Engineer: The target is the DUF3060 domain-containing protein from Mycobacterium sp. ITM-2017-0098: MCNQGAVSVSGVDNTIEIQGSCATVTVSGIENIVTVDSAGTIRASGFDNQITYRSGTPEITESGTGNTVEQG

The starting antibody Fv, numbered sequentially along each chain, is: VH: QVQLQQSGAELVKPGASVKISCKASGVTYTKDITNWVKQRPGKGLEWIGQIDSDRDTTNYNGKFKGKATLTADKSSSTAYMQLSSLSSEDSAVYFCARYLRPGRGEFEFYWGQGTSVTVSS VL: DIQMTQTTSSLSASLGDRVTISCRASQDITKNLNWYQQKPDGTVKLLIYYTSILYSGVPSRFSGSGSGTDYSLTISNLEQEDIATYFCQQAYDNPLTFGGGTKLEIK

In silico complex, binder last:
Amino acid sequence: MCNQGAVSVSGVDNTIEIQGSCATVTVSGIENIVTVDSAGTIRASGFDNQITYRSGTPEITESGTGNTVEQG
Amino acid sequence: QVQLQQSGAELVKPGASVKISCKASGVTYTKDITNWVKQRPGKGLEWIGQIDSDRDTTNYNGKFKGKATLTADKSSSTAYMQLSSLSSEDSAVYFCARYLRPGRGEFEFYWGQGTSVTVSS
Amino acid sequence: DIQMTQTTSSLSASLGDRVTISCRASQDITKNLNWYQQKPDGTVKLLIYYTSILYSGVPSRFSGSGSGTDYSLTISNLEQEDIATYFCQQAYDNPLTFGGGTKLEIK
């Protein structure tokens, strides 16, 4: 449960759902799949991470290779 | 195993442009991202930028904006880099380094053999 | 930009030795660190990604470790084919940047 907090996901091949509204979501590492309800900022780095946000207009930064951030 | 083939060496005059190709052979890819890297003797490696052929997006190192233009032809699995307004500082070996994910397989990441560009007056 | 520093530019060792090559980032890169090998003929290959994961086909005598800003590549039981220059590269933030390289020679 995210309540305007910061959440970091890293490592390899994790599948994470984050409920609530985050200030910041940072995903790094390899092949992580992350879903968040909403966020102010989403940063993706590393290899082949997939981040989906349900609502809002987050500030998105994609670095590294193969990362995607999309609204779902 | 994927094989990458870069176009051959180029000898060009200052002010000209050159277009380097990087062709991947093998199976169909669900992700295809090409990085371009410059290597001058004694200067190490510099990342020029990358192109995501599936999303049709590019990201450039600010040092190379206006110098390099990245394009790709997904149907031929070929990525291109055009270098414009060439000067002696552009003389280098240029590599493509490609991240490729075949359908259900693990990702593959390979470097091409390099393309030497020599700018001489 | 994130600066990557390999303070040792060249290194000599004997066959069978164990060597460690260091790489330091100018900020925390959260293990988004790759190692590449460039042979004398210019051929470049990925060895290790995400600090410690061996790329497919890379011999197990190669290993990587580190976190935060400090990372290393270890080569155990050196073989003749390990003559090469080794580059670290961060994949945390654009522009992607490389260390200056460490040239390994075998006596």
């Amino acid at each position: 449960m995210c309540n305007q907090g910061a959440v970091s996901v890293s490592g390899v091949d994790n599948t994470i759902e984050i409920q609530g509204s985050c200030a910041t979501v940072t995903v790094s590492g390899i092949e992580n799949i992350v879903t968040v309800d909403s966020a102010g900022t989403i940063r993706a780095s590393g290899f082949d991470n997939q981040i989906t946000y349900r609502s809002g207009t987050p500030e998105i930064t994609e670095s590294g290779t193969g990362n995607t951030v999309e609204q779902g | 195993q994927v094989q990458l083939q870069q176009s051959g060496a180029e000898l060009v005059k200052p002010g000209a442009s050159v277009k380097i190709s990087c062709k991947a052979s093998g199976v169909t890819y669900t992700k295809d991202i090409t990085n371009w890297v410059k290597q001058r003797p004694g200067k190490g490696l510099e990342w020029i930028g990358q192109i995501d052929s599936d999303r049709d997006t590019t990201n450039y190192n600010g040092k190379f904006k206006g110098k390099a233009t990245l394009t790709a032809d997904k149907s031929s699995s070929t990525a291109y880099m055009q270098l414009s307004s060439l000067s002696s500082e552009d003389s280098a070996v240029y590599f493509c380094a490609r991240y490729l994910r075949p359908g259900r397989g693990e990702f593959e990441f390979y470097w091409g053999q390099g393309t030497s560009v020599t700018v001489s007056s | 930009d994130i600066q990557m520093t390999q303070t040792t530019s060249s290194l000599s060792a004997s066959l069978g030795d164990r060597v460690t090559i260091s790489c330091r980032a100018s900020q925390d890169i959260t293990k988004n660190l790759n190692w590449y090998q460039q042979k004398p003929d210019g051929t470049v290959k990925l060895l290790i990604y995400y600090t410690s994961i061996l790329y497919s086909g890379v011999p197990s005598r190669f290993s990587g470790s580190g976190s935060g800003t400090d990372y290393s590549l270890t080569i155990s039981n050196l073989e003749q084919e390990d003559i090469a220059t080794y580059f670290c590269q961060q994949a945390y933030d654009n522009p992607l940047t490389f260390g200056g390289g460490t040239k390994l020679e075998i006596k």

Analyst: All structures and binding outcomes here are computed, not measured.

Engineer: The first round is light-chain Ala91His, where the alanine shares a backbone hydrogen bond with target Gly46. What is your verdict: a help, a hindrance, or neither?

Analyst: A predicted help, so it enters the parent sequence. Histidine keeps that bond, packs against target Phe47 and Gly64, and hydrogen-bonds to Thr65, probably filling space that alanine leaves empty.

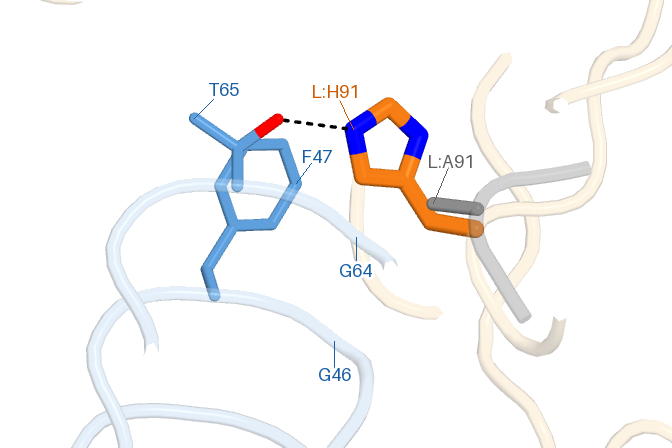
Light-chain Ala91His, with the old side chain gray, the new one orange, and target Gly46, Phe47, Gly64 and Thr65 blue. Here and below, any dashes link polar atoms that lie close in one sampled model; the discussion ignores those that don't recur across predictions.

Engineer: In light-chain Asn94Ser/Leu96Phe, the asparagine hydrogen-bonds to target Ser63 and Gly64, and the leucine touches Gly64. Is binding impaired?

Analyst: Yes, in the prediction. Phenylalanine reaches target Ser63 and Gly64, but serine makes no lasting contact, and other bonds to the target backbone disappear. Those losses may explain it, though neither mutation is isolated.

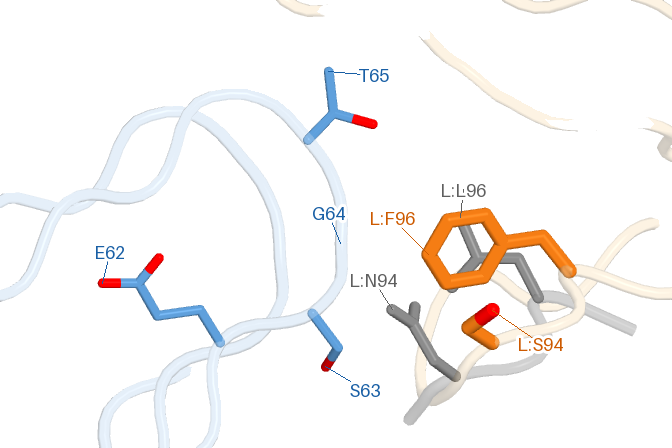
Light-chain Asn94Ser/Leu96Phe beside target Ser63 and Gly64.

Engineer: Heavy-chain Tyr99Glu comes with light-chain Leu96Phe. The tyrosine rests against target Phe47 and Thr65 and hydrogen-bonds to Asp48; the leucine meets Gly64. Briefly, the effect on binding?

Analyst: Impairs it greatly, as modelled. Phenylalanine still meets target Gly64, but glutamate gives up the ring's packing and sits near target Asp48, where like charges probably repel.

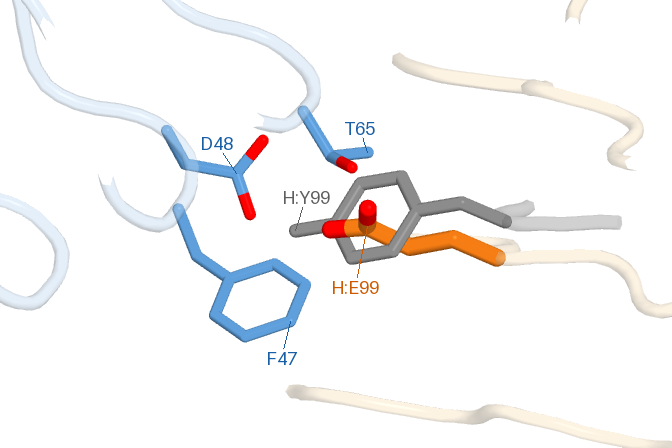
Heavy-chain Tyr99Glu with target Phe47, Asp48 and Thr65.

Engineer: Light-chain Tyr92His replaces a residue lying against target Ser28 and Arg43, its backbone bonded to Arg43 and Ser45. Help, hindrance, or neither?

Analyst: A predicted hindrance. Histidine only grazes target Ser45 and Ser63, suggesting that the smaller ring cannot span these strands.

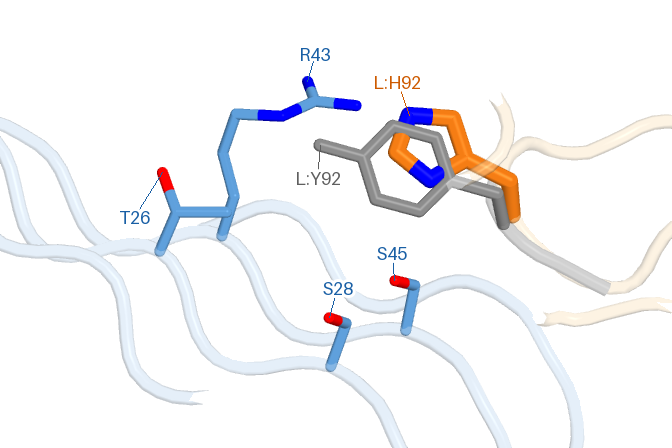
Light-chain Tyr92His with target Thr26, Ser28, Arg43 and Ser45.

Engineer: With light-chain Tyr50Ser, the original ring covers target Gly11, Val12, Gly29 and Ile30, with a hydrogen bond to the Gly11 backbone. Does binding suffer?

Analyst: Yes, severely, by prediction. No reliable bound arrangement emerges, so new contacts cannot be read. Serine is presumably too small to bridge those target loops.

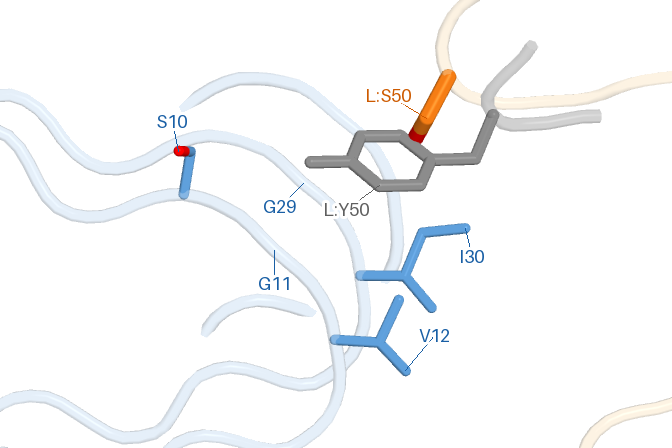
Light-chain Tyr50Ser beside target Gly11, Val12, Gly29 and Ile30.

Engineer: Light-chain Asn94Asp puts a charge on the residue that hydrogen-bonds to target Ser63 and Gly64. In short, what happens to binding?

Analyst: Predicted binding weakens. Aspartate still touches target Ser63, but those bonds go. Unlike the amide, its side chain cannot donate a hydrogen bond, which may matter here.

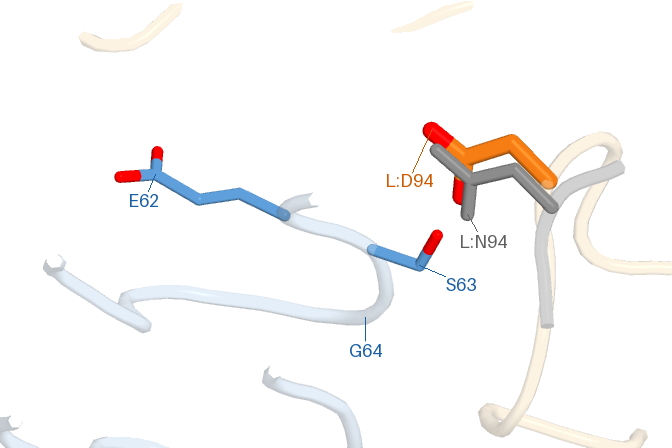
Light-chain Asn94Asp with target Glu62, Ser63 and Gly64.

Engineer: Heavy-chain Arg101Glu joins light-chain Tyr50Ser/Tyr92Gln/Leu96Thr. The arginine forms salt bridges with target Glu31 and Asp48; the others contact the target's Gly11 and Ile30 loops, Arg43 region and Gly64, respectively. Your verdict?

Analyst: A large predicted hindrance, with no trustworthy complex. Light-chain Tyr50Ser does that alone, so the other mutations cannot be judged, although reversing a charge beside acidic residues plausibly adds harm.

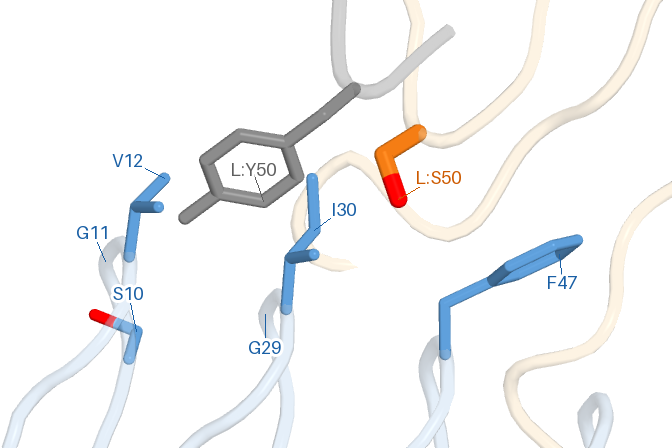
Light-chain Tyr50Ser with target Gly11, Val12, Gly29, Ile30 and Phe47.

Engineer: Light-chain Asn94Phe swaps the hydrogen-bonding partner of target Ser63 and Gly64 for a ring. Is binding impaired?

Analyst: Yes, it is expected to be. Phenylalanine packs against both but bonds to neither. Together with the serine and aspartate results, that suggests asparagine's particular hydrogen bonding matters.

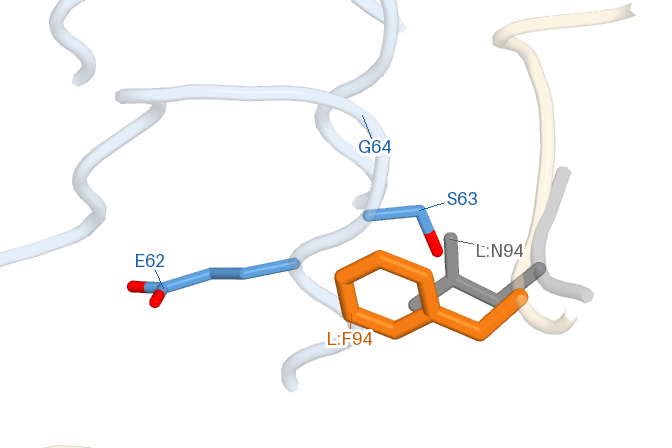
Light-chain Asn94Phe beside target Glu62, Ser63 and Gly64.

Engineer: Take heavy-chain Lys31Tyr/Arg55Lys with light-chain His91Ala/Leu96Gln. The original lysine and arginine pair with target Asp48 and Glu62, the histidine contacts Phe47 and Thr65, and the leucine Gly64. Briefly, what of binding?

Analyst: Much worse in the model, which finds no dependable docking. Losing a salt bridge and undoing the histidine gain are plausible causes, but the blame cannot be divided.

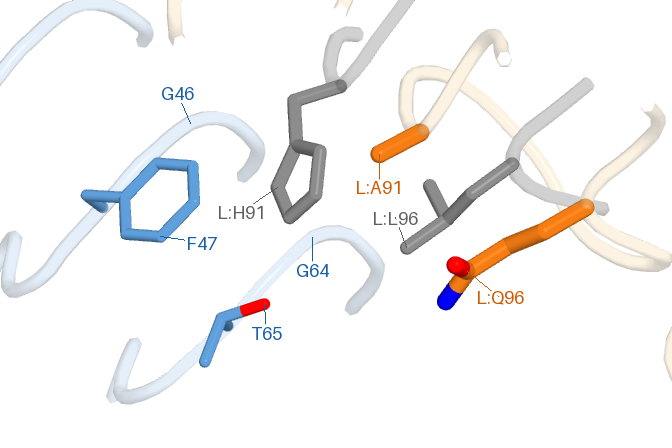
Light-chain His91Ala/Leu96Gln with target Gly46, Phe47, Gly64 and Thr65.

Engineer: Heavy-chain Asn59Lys accompanies light-chain Asn32Leu. The former asparagine only brushes target Glu62; the latter hydrogen-bonds to target Ser28 and Gly29. A help, a hindrance, or neither?

Analyst: A computed help, and both join the parent sequence. Lysine forms a salt bridge with target Glu62 and bonds to its backbone. Leucine trades hydrogen bonds for packing over target Ser28, Gly29, Ser45 and Gly46, whose small size probably lets it sit close. Either could supply the gain.

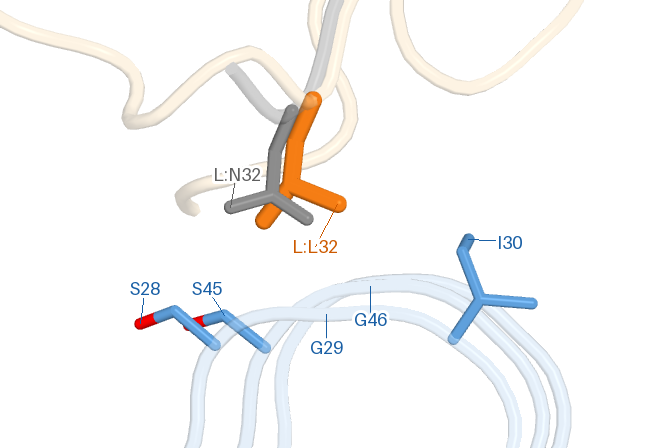
Light-chain Asn32Leu with target Ser28, Gly29, Ser45 and Gly46.

Engineer: Next is heavy-chain Arg55Phe with light-chain Tyr49Phe/Tyr50Gly/Leu96Tyr. The arginine contacts target Glu62, Asn67 and Thr68, both tyrosines meet Ile30, and the leucine meets Gly64. Is binding harmed?

Analyst: Yes, heavily, and the predicted placement is unreliable. Removing the light-chain Tyr50 ring is again a likely cause, though this round does not isolate it.

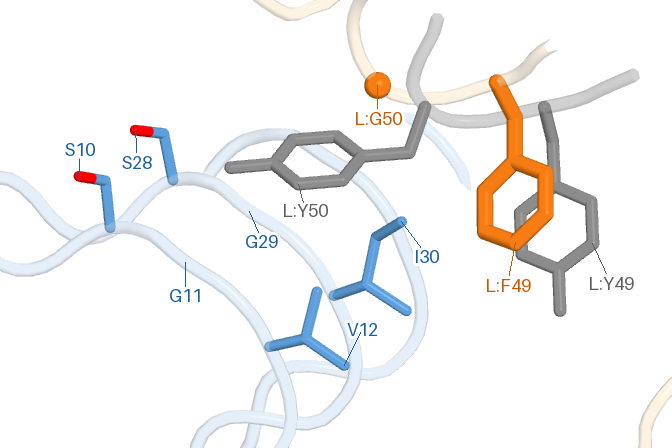
Light-chain Tyr49Phe/Tyr50Gly beside target Gly11, Val12, Gly29 and Ile30.

Engineer: Consider heavy-chain Tyr99Leu/Arg101Phe with light-chain Tyr92Trp/Asp93Phe. Both heavy-chain residues bond to target Asp48, and the arginine also to Glu31. The light-chain tyrosine lies against target Arg43 and Ser45, while the aspartate bonds to Arg43 and Ser63. In brief, the effect?

Analyst: Lower predicted binding. Tryptophan spreads over target Thr26, Ser28 and Ser45, and the other replacements also pack, but the salt bridges at these positions vanish. Nonpolar contact seems a poor substitute beside charged target residues.

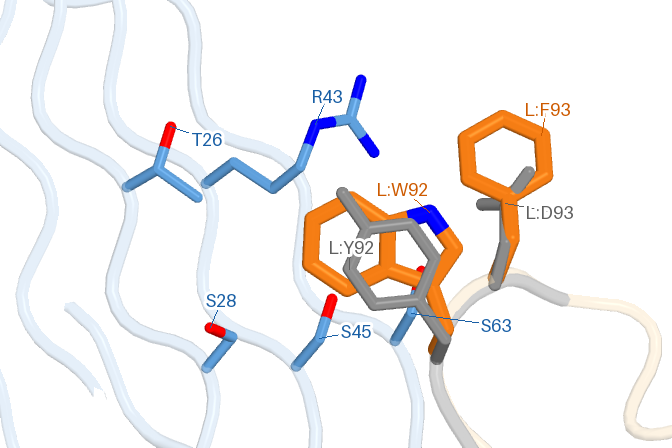
Light-chain Tyr92Trp/Asp93Phe with target Thr26, Ser28, Arg43, Ser45 and Ser63.

Engineer: Light-chain Asn34Thr changes a residue resting against target Phe47. Does it help, hinder, or do neither?

Analyst: It is predicted to help, and enters the parent sequence. Threonine hardly reaches target Phe47, and light-chain His91 loses its contacts with target Gly64 and Thr65. The contacts do not explain this gain.

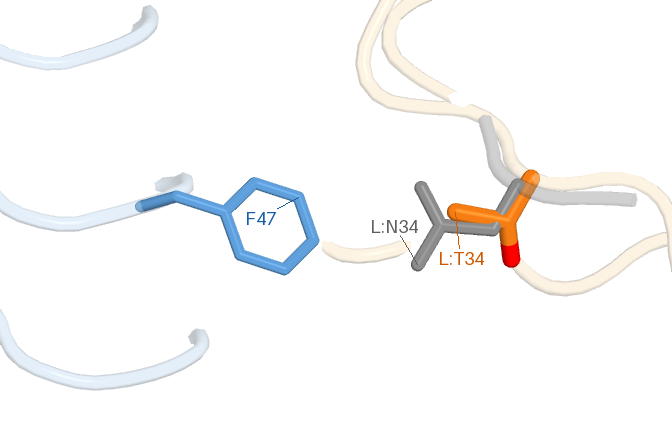
Light-chain Asn34Thr beside target Phe47.

Engineer: Heavy-chain Tyr99Arg comes with light-chain His91Asn. The tyrosine contacts target Phe47, Asp48 and Thr65, and the histidine Gly46 and Phe47. Is binding impaired?

Analyst: Yes, as computed, even though arginine forms a salt bridge with target Asp48 and asparagine keeps the histidine's contacts. The rings may simply fit better, but the contacts give no clear reason.

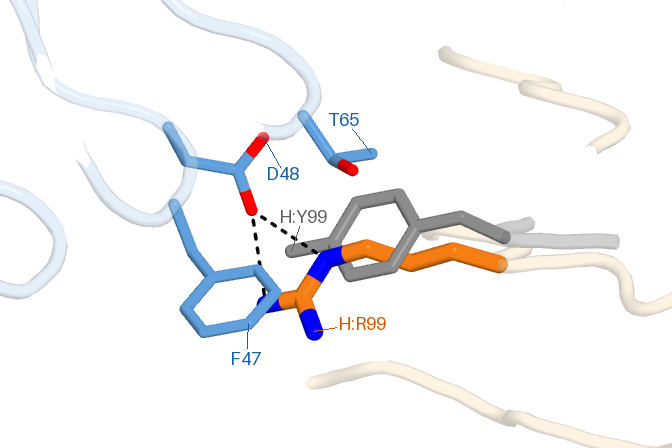
Heavy-chain Tyr99Arg with target Phe47, Asp48 and Thr65.

Engineer: Heavy-chain Arg55Lys/Gly105Arg/Phe107Met accompanies light-chain Tyr92Trp. The original arginine contacts target Glu62, Asn67 and Thr68, the glycine skims Glu31, the phenylalanine has no stable partner, and the tyrosine meets Ser45. Briefly, these mutations and binding?

Analyst: They improve it, by prediction, and all are kept. The new arginine pairs with target Asp13, and tryptophan covers target Thr26, Ser28, Arg43 and Ser45. Lysine only hydrogen-bonds to target Thr68, and methionine finds no regular contact. The new salt bridge and broader ring may outweigh the losses, but no single mutation can take credit.

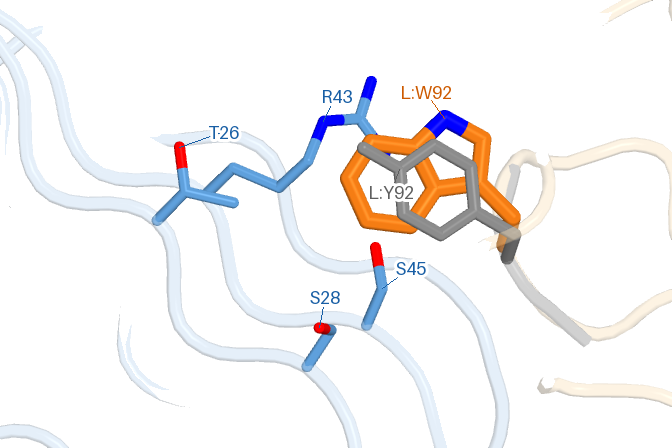
Light-chain Tyr92Trp with target Thr26, Ser28, Arg43 and Ser45.

Engineer: Which design is best overall?

Analyst: The one carrying heavy-chain Arg55Lys/Asn59Lys/Gly105Arg/Phe107Met and light-chain Asn32Leu/Asn34Thr/Ala91His/Tyr92Trp. Its interface is confidently modelled, and its predicted binding is far better than the starting design's: VH: QVQLQQSGAELVKPGASVKISCKASGVTYTKDITNWVKQRPGKGLEWIGQIDSDKDTTKYNGKFKGKATLTADKSSSTAYMQLSSLSSEDSAVYFCARYLRPGRREMEFYWGQGTSVTVSS VL: DIQMTQTTSSLSASLGDRVTISCRASQDITKLLTWYQQKPDGTVKLLIYYTSILYSGVPSRFSGSGSGTDYSLTISNLEQEDIATYFCQQHWDNPLTFGGGTKLEIK

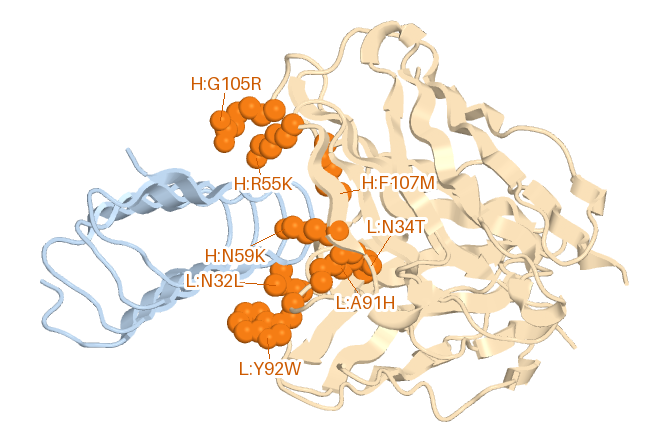
The final complex, with the target pale blue, the binder pale orange and side chains that differ from the start as orange spheres.

Engineer: What does this target want from a binder?

Analyst: The predictions favor rings over its loops and strands: light-chain Tyr50 across target Gly11, Val12, Gly29 and Ile30, heavy-chain Tyr99 and light-chain His91 around target Phe47, and a large aromatic at light-chain position 92. Light-chain Leu32 appears to suit the target's serine and glycine patch, and light-chain Asn94 supplies hydrogen bonds to target Ser63 and Gly64.

They also favor complementary charges: heavy-chain Lys31, Lys59, Arg101 and Arg105 facing the target's acidic Asp48, Glu62, Glu31 and Asp13, and light-chain Asp93 facing target Arg43. They argue against shrinking those rings, replacing light-chain Asn94, placing an acid beside target Asp48, or trading salt bridges for nonpolar bulk.